User: A tryptophan sits in a loop of my target, a flavodoxin-like domain-containing protein from Trichococcus, with phenylalanines and a methionine nearby. What does a nanobody need at this site?

Target: MEIGIIVHSLTGNTLSVAERLQERLAADGHDVEIEQIKTIGEENTNENNSANIKLKSYPDPQAHDLLIIAGPVRGASASPVLKHYFSQVGQFENKPTLLFVTEFFPFPWMGGKNALKQMTALCEEHGADVIGSGVINWKNPRRERQIEDLLQQFSELAARMDQKIK

Starting nanobody: QLQLVESGGGLVQPGGSLRLSCEASGFTFSSYPMGWYRQAPGKQRELVAFIQRNGRGNYADSVKGRFTISRDNAKNTVYLQMNSLRPEDTAIYYCAAFKVIGEEYTLYWGKGTPVTVSS

The two are predicted to dock like this:
């Protein structure tokens, strides 16, 4: 199955999880591509405003069989870079979609769950079928367990979708 | 210089209510996320409520629906309204400020206010 990972990563934390996910899903037999979203110009890490954001490219959300979208939590919300991306892309009706965020606070209820709720709503406004999601808390002492649980969950969901497509 | 002073703790019967206050000084209060931790005897300190700069409150499952965190930036004060108290809520309650720098944070603590829920 062809899987696309669209990722915004400010300091590399989100990208590192996406790379581990790519490795796991490739070992499962999927064809996995990471498409990193990058801004034109300097990013302001303290801004939650999507105004004046321009991206170097706008990956097509329909290019793969399964879509994974990931980004850092900013101000207890979805990344402004990802919000801008959603405002610029068209519908991706019935696209099976998985979501994850990274958050520096230690617990998902400190902002990560709200960021996922926002991303889910944005995906569903574009017609997507969001089938799973997760939060990685970078300052959690059990961060590695959170990552392994995410890898396992997404591996299982991708396998179910692969069977369904066939 | 950063100071957090809790008040409002005490002895209360099960099912009762208490309102904790935390008065802050020595920093720009409105710029800090704030939280309430508690530490029961023999247990580790745990975060039970968290409030963002914009006033959005978030809660651990053990207190959700019973506790409400709020802030008054004009008074440099964060509150914890605790309703339907249970003996398991017995602890020292600590106010905390989250100093966020980049993608890291440092915690600053108050001295704590004891809460006992007992018949």
């Amino acid at each position: 199955m062809e899987i696309g990972i669209i990722v915004h990563s400010l300091t590399g934390n989100t990208l590192s999880v996406a790379e581990r996910l790519q490795e796991r899903l490739a070992a499962d037999g999927h064809d996995v591509e990471i498409e990193q979203i990058k801004t034109i110009g300097e990013e302001n890490t303290n801004e939650n405003n999507s105004a004046n954001i321009k991206l170097k490219s706008y990956p097509d959300p329909q290019a793969h069989d399964l879509l994974i979208i990931a980004g850092p939590v900013r101000g207890a919300s979805a990344s402004p870079v990802l919000k801008h991306y959603f405002s610029q892309v068209g519908q991706f009706e019935n696209k099976p979609t998985l979501l994850f965020v990274t958050e520096f606070f230690p617990f998902p209820w400190m902002g990560g769950k709200n960021a996922l709720k926002q991303m889910t709503a944005l995906c569903e406004e574009h017609g997507a079928d969001v089938i799973g999601s997760g939060v990685i808390n970078w300052k959690n002492p059990r961060r590695e367990r959170q990552i392994e649980d995410l890898l396992q969950q997404f591996s299982e969901l991708a396998a179910r979708m692969d069977q369904k497509i066939k | 210089q950063l100071q957090l002073v809790e008040s409002g703790g005490g002895l209360v019967q099960p099912g009762g209510s208490l309102r904790l206050s935390c008065e802050a000084s020595g920093f720009t209060f409105s710029s800090y996320p704030m939280g309430w931790y508690r530490q029961a005897p023999g247990k580790q300190r745990e975060l039970v409520a968290f409030i963002q700069r914009n006033g959005r409150g978030n809660y651990a499952d053990s207190v959700k629906g019973r506790f409400t965190i709020s802030r008054d930036n004009a008074k440099n004060t964060v509150y914890l309204q605790m309703n339907s108290l249970r003996p398991e809520d017995t602890a020292i309650y600590y106010c905390a400020a989250f100093k966020v720098i980049g993608e890291e944070y440092t915690l600053y603590w108050g001295k704590g206010t004891p809460v006992t829920v007992s018949s």

Reply: That tryptophan is W109, which forms a hydrophobic patch with target F104, F105, P106, F107 and M110. The nanobody meets it with CDR2, CDR3 and framework residues. The structures are predicted and the outcomes computed from them, so nothing is measured. Numbering runs sequentially along each chain, without an antibody scheme.

User: Binder R56 in CDR2 grazes target N114. Does the R56L mutant bind more tightly than the starting sequence?

Reply: Yes, it is predicted to bind more tightly, and it becomes the parent sequence. Leucine also only grazes N114, while the backbone of binder G102 gains a hydrogen bond to target R74. The local contacts don't explain the gain.

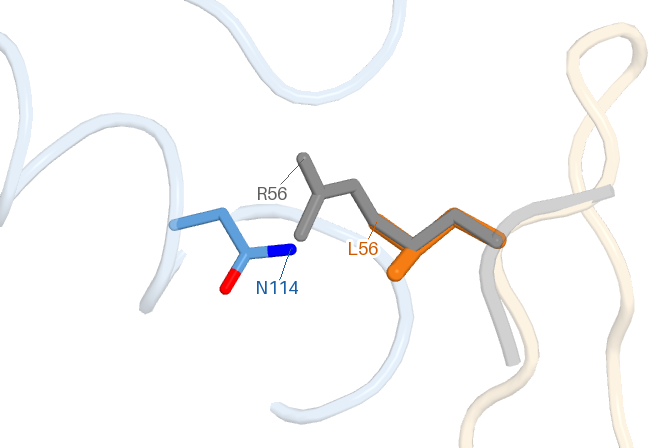
R56L beside target N114, with the old side chain gray, the new one orange and target residues blue. Each close-up shows one of several predicted models, with close polar atoms joined by dashes; only those that persist from model to model count as bonds in the text.

User: Binder R53 in CDR2 just reaches target N48. Assess whether R53N damages binding.

Reply: It doesn't; predicted binding is stable. Asparagine makes no lasting target contact, suggesting that the arginine contributes little. The parent sequence keeps R53.

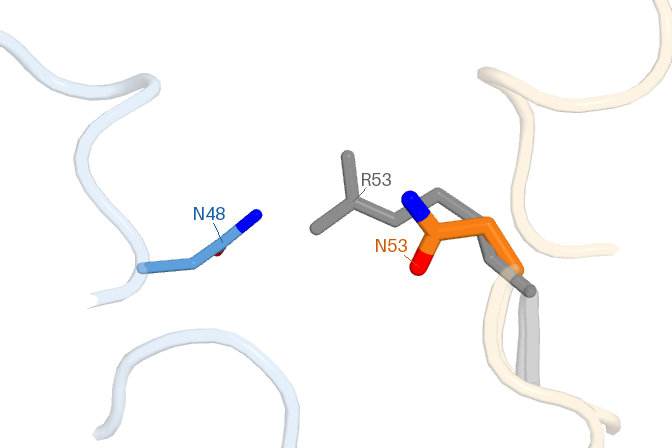
R53N with target N48.

User: Is L56S favourable, given how lightly binder L56 touches target N114?

Reply: No, it is predicted to be unfavourable, so L56 stays. Serine has no stable contact. Binder G102 loses its bond to target R74, though binder E103 gains one to target N13. Serine may be too short to reach the target.

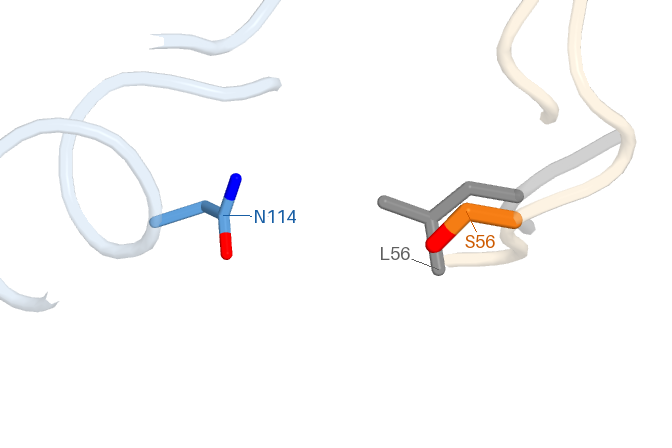
L56S with target N114.

User: Binder Y59 in CDR2 brushes target W109. Evaluate Y59L against the parent sequence.

Reply: It probably outperforms the parent in the predictions, and is carried forward. Leucine brushes W109 too, and the bond from binder G102 to target R74 disappears, so the contacts offer no clear reason.

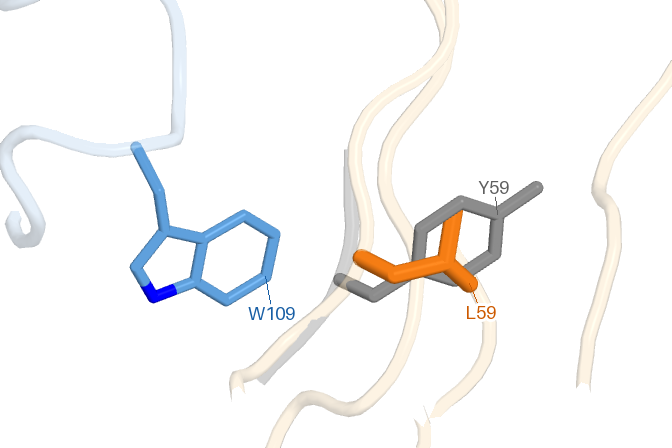
Y59L with target W109.

User: Binder F50 in CDR2 rests against target F105, W109 and M110. Would F50L hurt binding?

Reply: Yes, it's predicted to hurt badly, and F50 stays. The mutant cannot be placed reliably on the target, so its contacts are unknown. This parent may depend on the ring's packing, or leucine's shape may fit poorly.

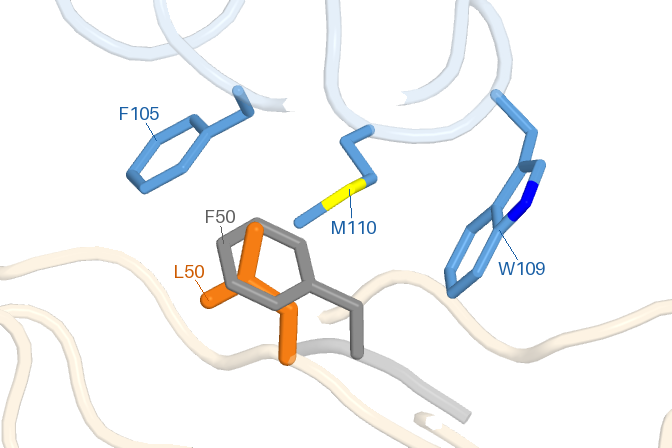
F50L with target F105, W109 and M110.

User: Binder N58 in CDR2 lies against target W109, and binder F98 in CDR3 against target F105 and M110. If N58L/F98L were built, would it beat the parent sequence?

Reply: Probably not; it is predicted to fall far short and is dropped. No dependable binding arrangement emerges. Removing an aromatic ring from the hydrophobic patch could be costly, but neither replacement can be blamed alone.

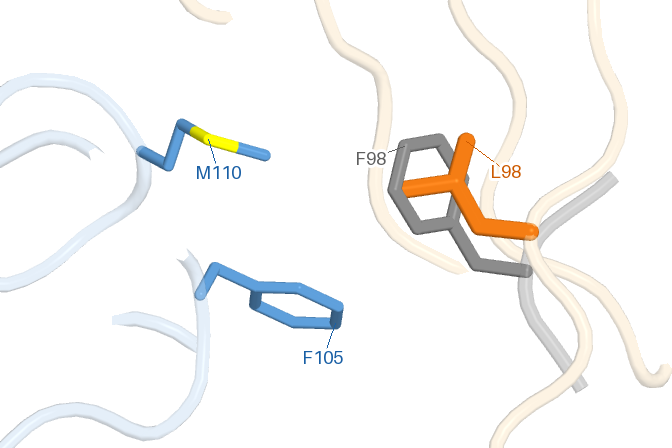
F98L with target F105 and M110.

User: Binder V100 in CDR3 contacts target F104 and F105. Does V100T bind more tightly than the parent?

Reply: No, less tightly by prediction, so V100 remains. Threonine has a similar shape and touches the same rings, but its hydroxyl probably suits those nonpolar neighbours less well than a methyl group does.

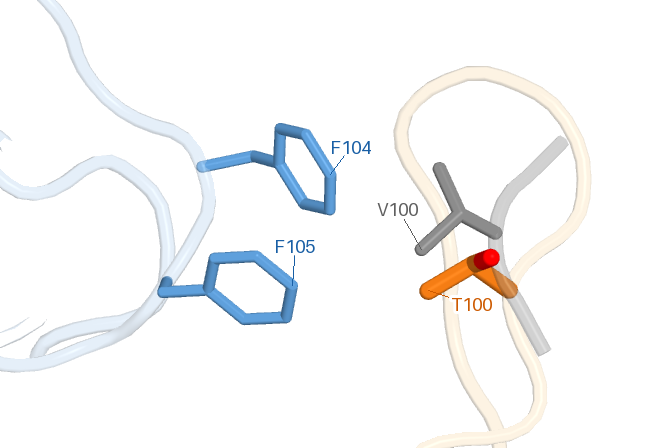
V100T with target F104 and F105.

User: Binder L56 now skims target A76 and N114, while binder N58 leans on target W109. Assess whether L56Y/N58G damages binding.

Reply: It doesn't; predicted binding improves, and both replacements join the parent sequence. Y56 settles against target A76, G111 and N114 and hydrogen-bonds to the W109 backbone, while G58 hardly touches W109. Binder N54 gains a hydrogen bond to the target G75 backbone, and binder E103 one to target N13. Binder Q52 loses its bond to the target M110 backbone, and binder V100 its contact with target F105. Tyrosine's reach may fill out the interface while glycine makes room, though their contributions can't be separated.

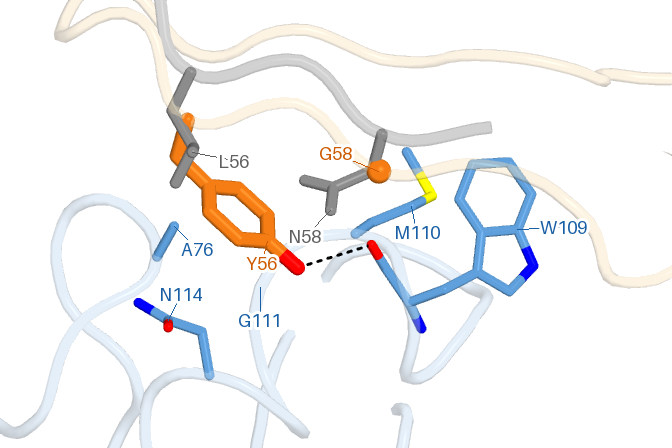
L56Y/N58G with target A76, W109, M110, G111 and N114.

User: Binder F50 still meets target F105, W109 and M110. Is F50N favourable?

Reply: It is predicted to be neutral, and F50 is retained. Asparagine contacts only M110. Binder Q52 trades target G75 for the M110 backbone bond, and binder E103 trades its target N13 bond for contact with target L10. Given the earlier leucine result, this parent may rely less on the ring, but both background and replacement differ.

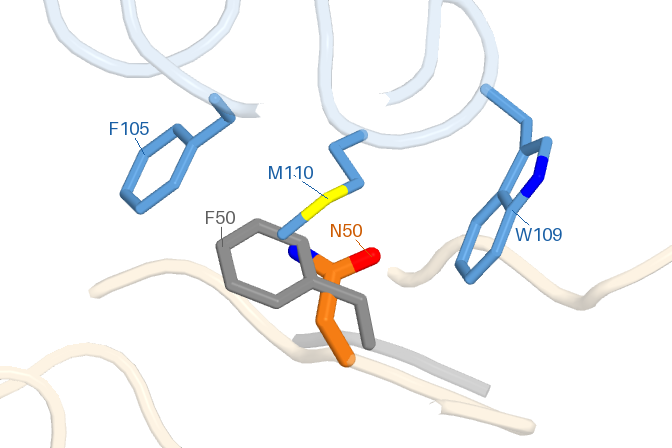
F50N with target F105, W109 and M110.

User: Binder G58 and L59 each lightly touch target W109. Evaluate G58P/L59Y against the parent.

Reply: It is expected to underperform by a wide margin and is set aside. Proline presses on target W109 and M110, while tyrosine only grazes W109. Binder Y105 gains contact with target K139, but binder L47 loses target F107 and binder N54 its bond to target G75. Proline may distort CDR2, although the pair also reverses the helpful Y59L.

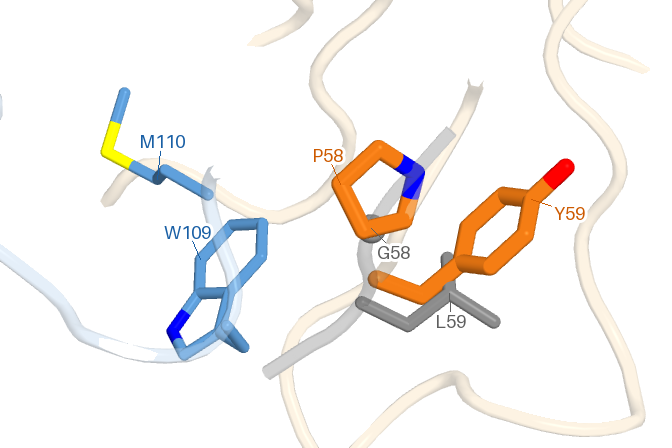
G58P/L59Y with target W109 and M110.

User: Would F50V hurt, removing the binder's ring from target F105, W109 and M110?

Reply: No, likely no real effect on predicted binding, and the parent is unchanged. Valine keeps W109 and M110, binder Y56 picks up M110, and binder Q52 and E103 shift as with F50N. These adjustments may offset the missing ring.

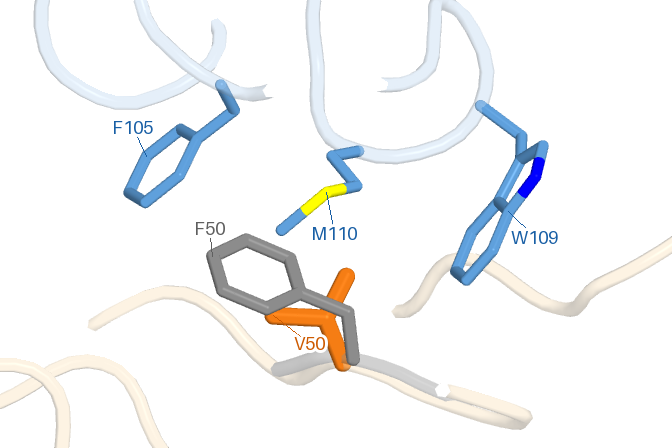
F50V with target F105, W109 and M110.

User: Binder Q52 in CDR2 sits against target G75. If built, would Q52L beat the parent sequence?

Reply: Probably not; they're computed to be even, so Q52 stays. Leucine touches target G75 and A76. In CDR3, V100 regains target F105, Y105 reaches target K139, and E103 leaves target T11 and N13 to bond to K139 through its backbone. The gains and losses may cancel.

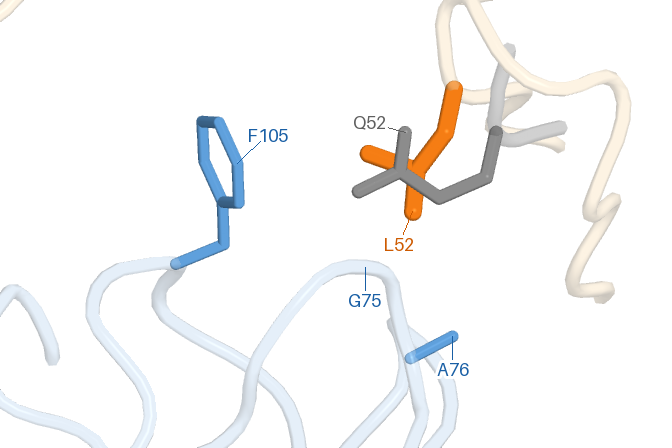
Q52L with target G75, A76 and F105.

User: In the parent, binder E103 lies against target T11 and hydrogen-bonds to T11 and N13. Does E103D bind more tightly?

Reply: Yes, more tightly in the prediction, making it the new parent sequence. Aspartate gives up those contacts, and its backbone bonds to target K139. Binder P33 in CDR1 and V100 gain contact with target F105, and binder Y105 with K139. The shorter side chain keeps the charge and may let CDR3 settle closer to the hydrophobic patch.

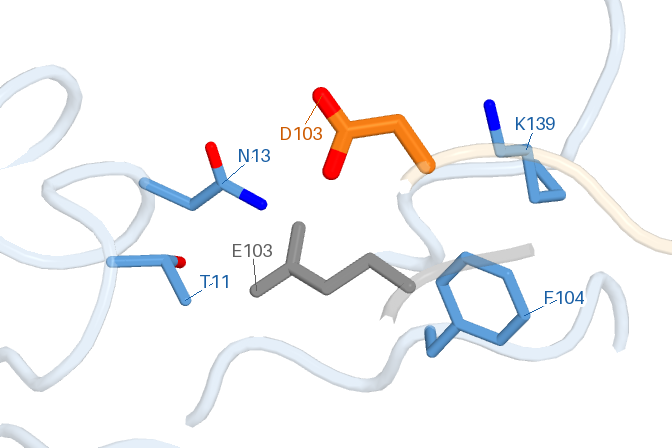
E103D with target T11, N13, F104 and K139.

User: Binder Q52 contacts target G75, and binder V100 contacts target F104 and F105. Assess whether Q52L/V100L damages binding.

Reply: It does; modelled binding suffers, and neither is kept. L52 adds target A76 and L100 retains both rings, but binder P33 and Y105 lose target F105. Since Q52L alone is neutral in the previous parent, crowding by L100 is the likelier cause.

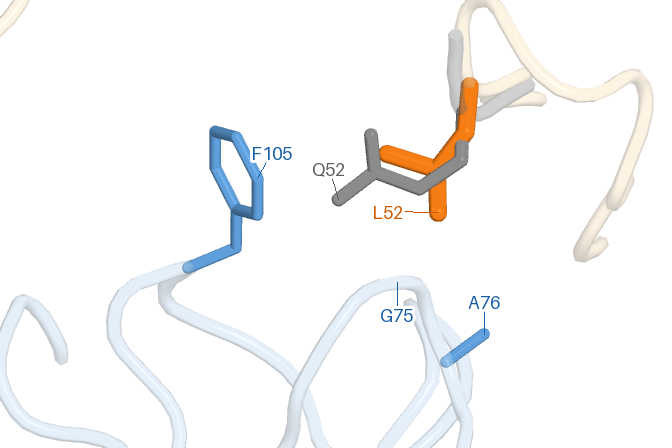
Q52L with target G75, A76 and F105.

User: Binder F50 now rests on target F105 and M110, and binder G58 skims target W109. Is F50M/G58L favourable?

Reply: No, it is predicted to be strongly unfavourable and is discarded. Its placement is too uncertain to read contacts. Every mutant with leucine or proline at binder position 58 fares badly, hinting at limited room, but each carries a second replacement.

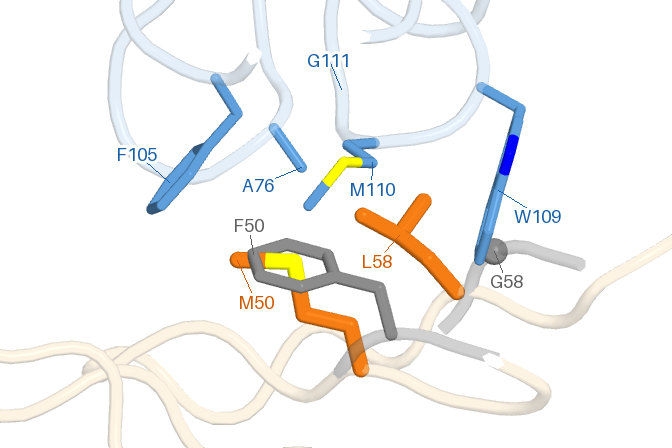
F50M/G58L with target A76, F105, W109, M110 and G111.

User: Binder E104 in CDR3 forms a salt bridge with target K139. Evaluate E104Q against the parent.

Reply: It probably matches the parent in predicted binding, so E104 remains. Glutamine hydrogen-bonds to K139, suggesting that a neutral polar partner is enough.

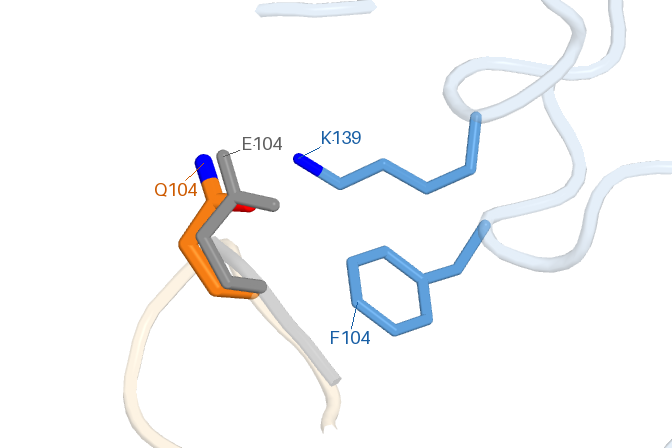
E104Q with target F104 and K139.

User: Binder F98 nestles against target F105 and M110. Would F98N hurt?

Reply: Yes, it's predicted to hurt, and F98 stays. Asparagine scarcely reaches F105 and loses M110. Binder Q52 gains a bond to the M110 backbone, but binder E104 loses its salt bridge to target K139. A small polar side chain probably cannot cover this greasy surface as a ring does.

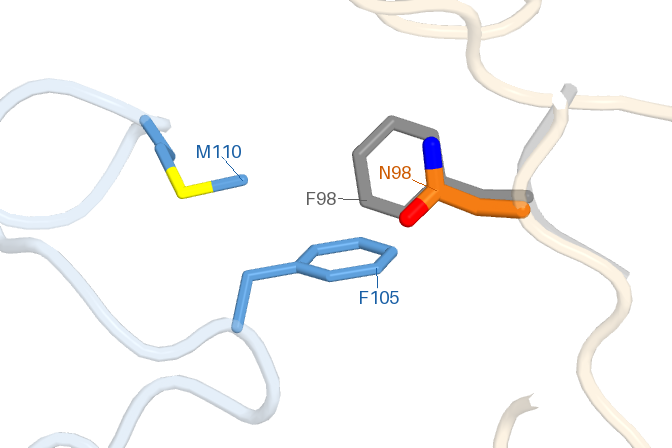
F98N with target F105 and M110.

User: Which design comes out best, and what does this target want?

Reply: The best carries R56Y/N58G/Y59L/E103D. It is predicted to bind far better than the start, with a confidently modelled interface.

Final nanobody: QLQLVESGGGLVQPGGSLRLSCEASGFTFSSYPMGWYRQAPGKQRELVAFIQRNGYGGLADSVKGRFTISRDNAKNTVYLQMNSLRPEDTAIYYCAAFKVIGDEYTLYWGKGTPVTVSS

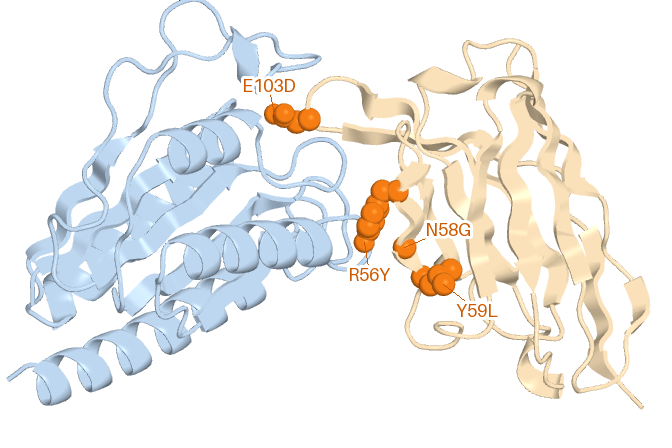
The final complex, with the target pale blue, the binder pale orange and side chains that differ from the start as orange spheres.

The predictions favor hydrophobic cover for the target loop from F104 to M110, supplied by binder P33, F50, F98, V100 and Y105 and framework L47 and A60. Phenylalanine is preferred at 98 and compact, nonpolar valine at 100. Position 50 accepts asparagine or valine in a parent carrying Y56 and G58.

Around that core, they favor binder tyrosine at 56 paired with glycine at 58, leucine at 59, aspartate at 103, and glutamate or glutamine at 104 facing target K139. Binder Q52 and N54 hold the edge at target G75.

They argue against serine at binder position 56, asparagine at 98, threonine and probably leucine at 100, and leucine at 50, at least in the earlier background. Leucine and proline at 58 also look best avoided, though that evidence comes only from paired replacements.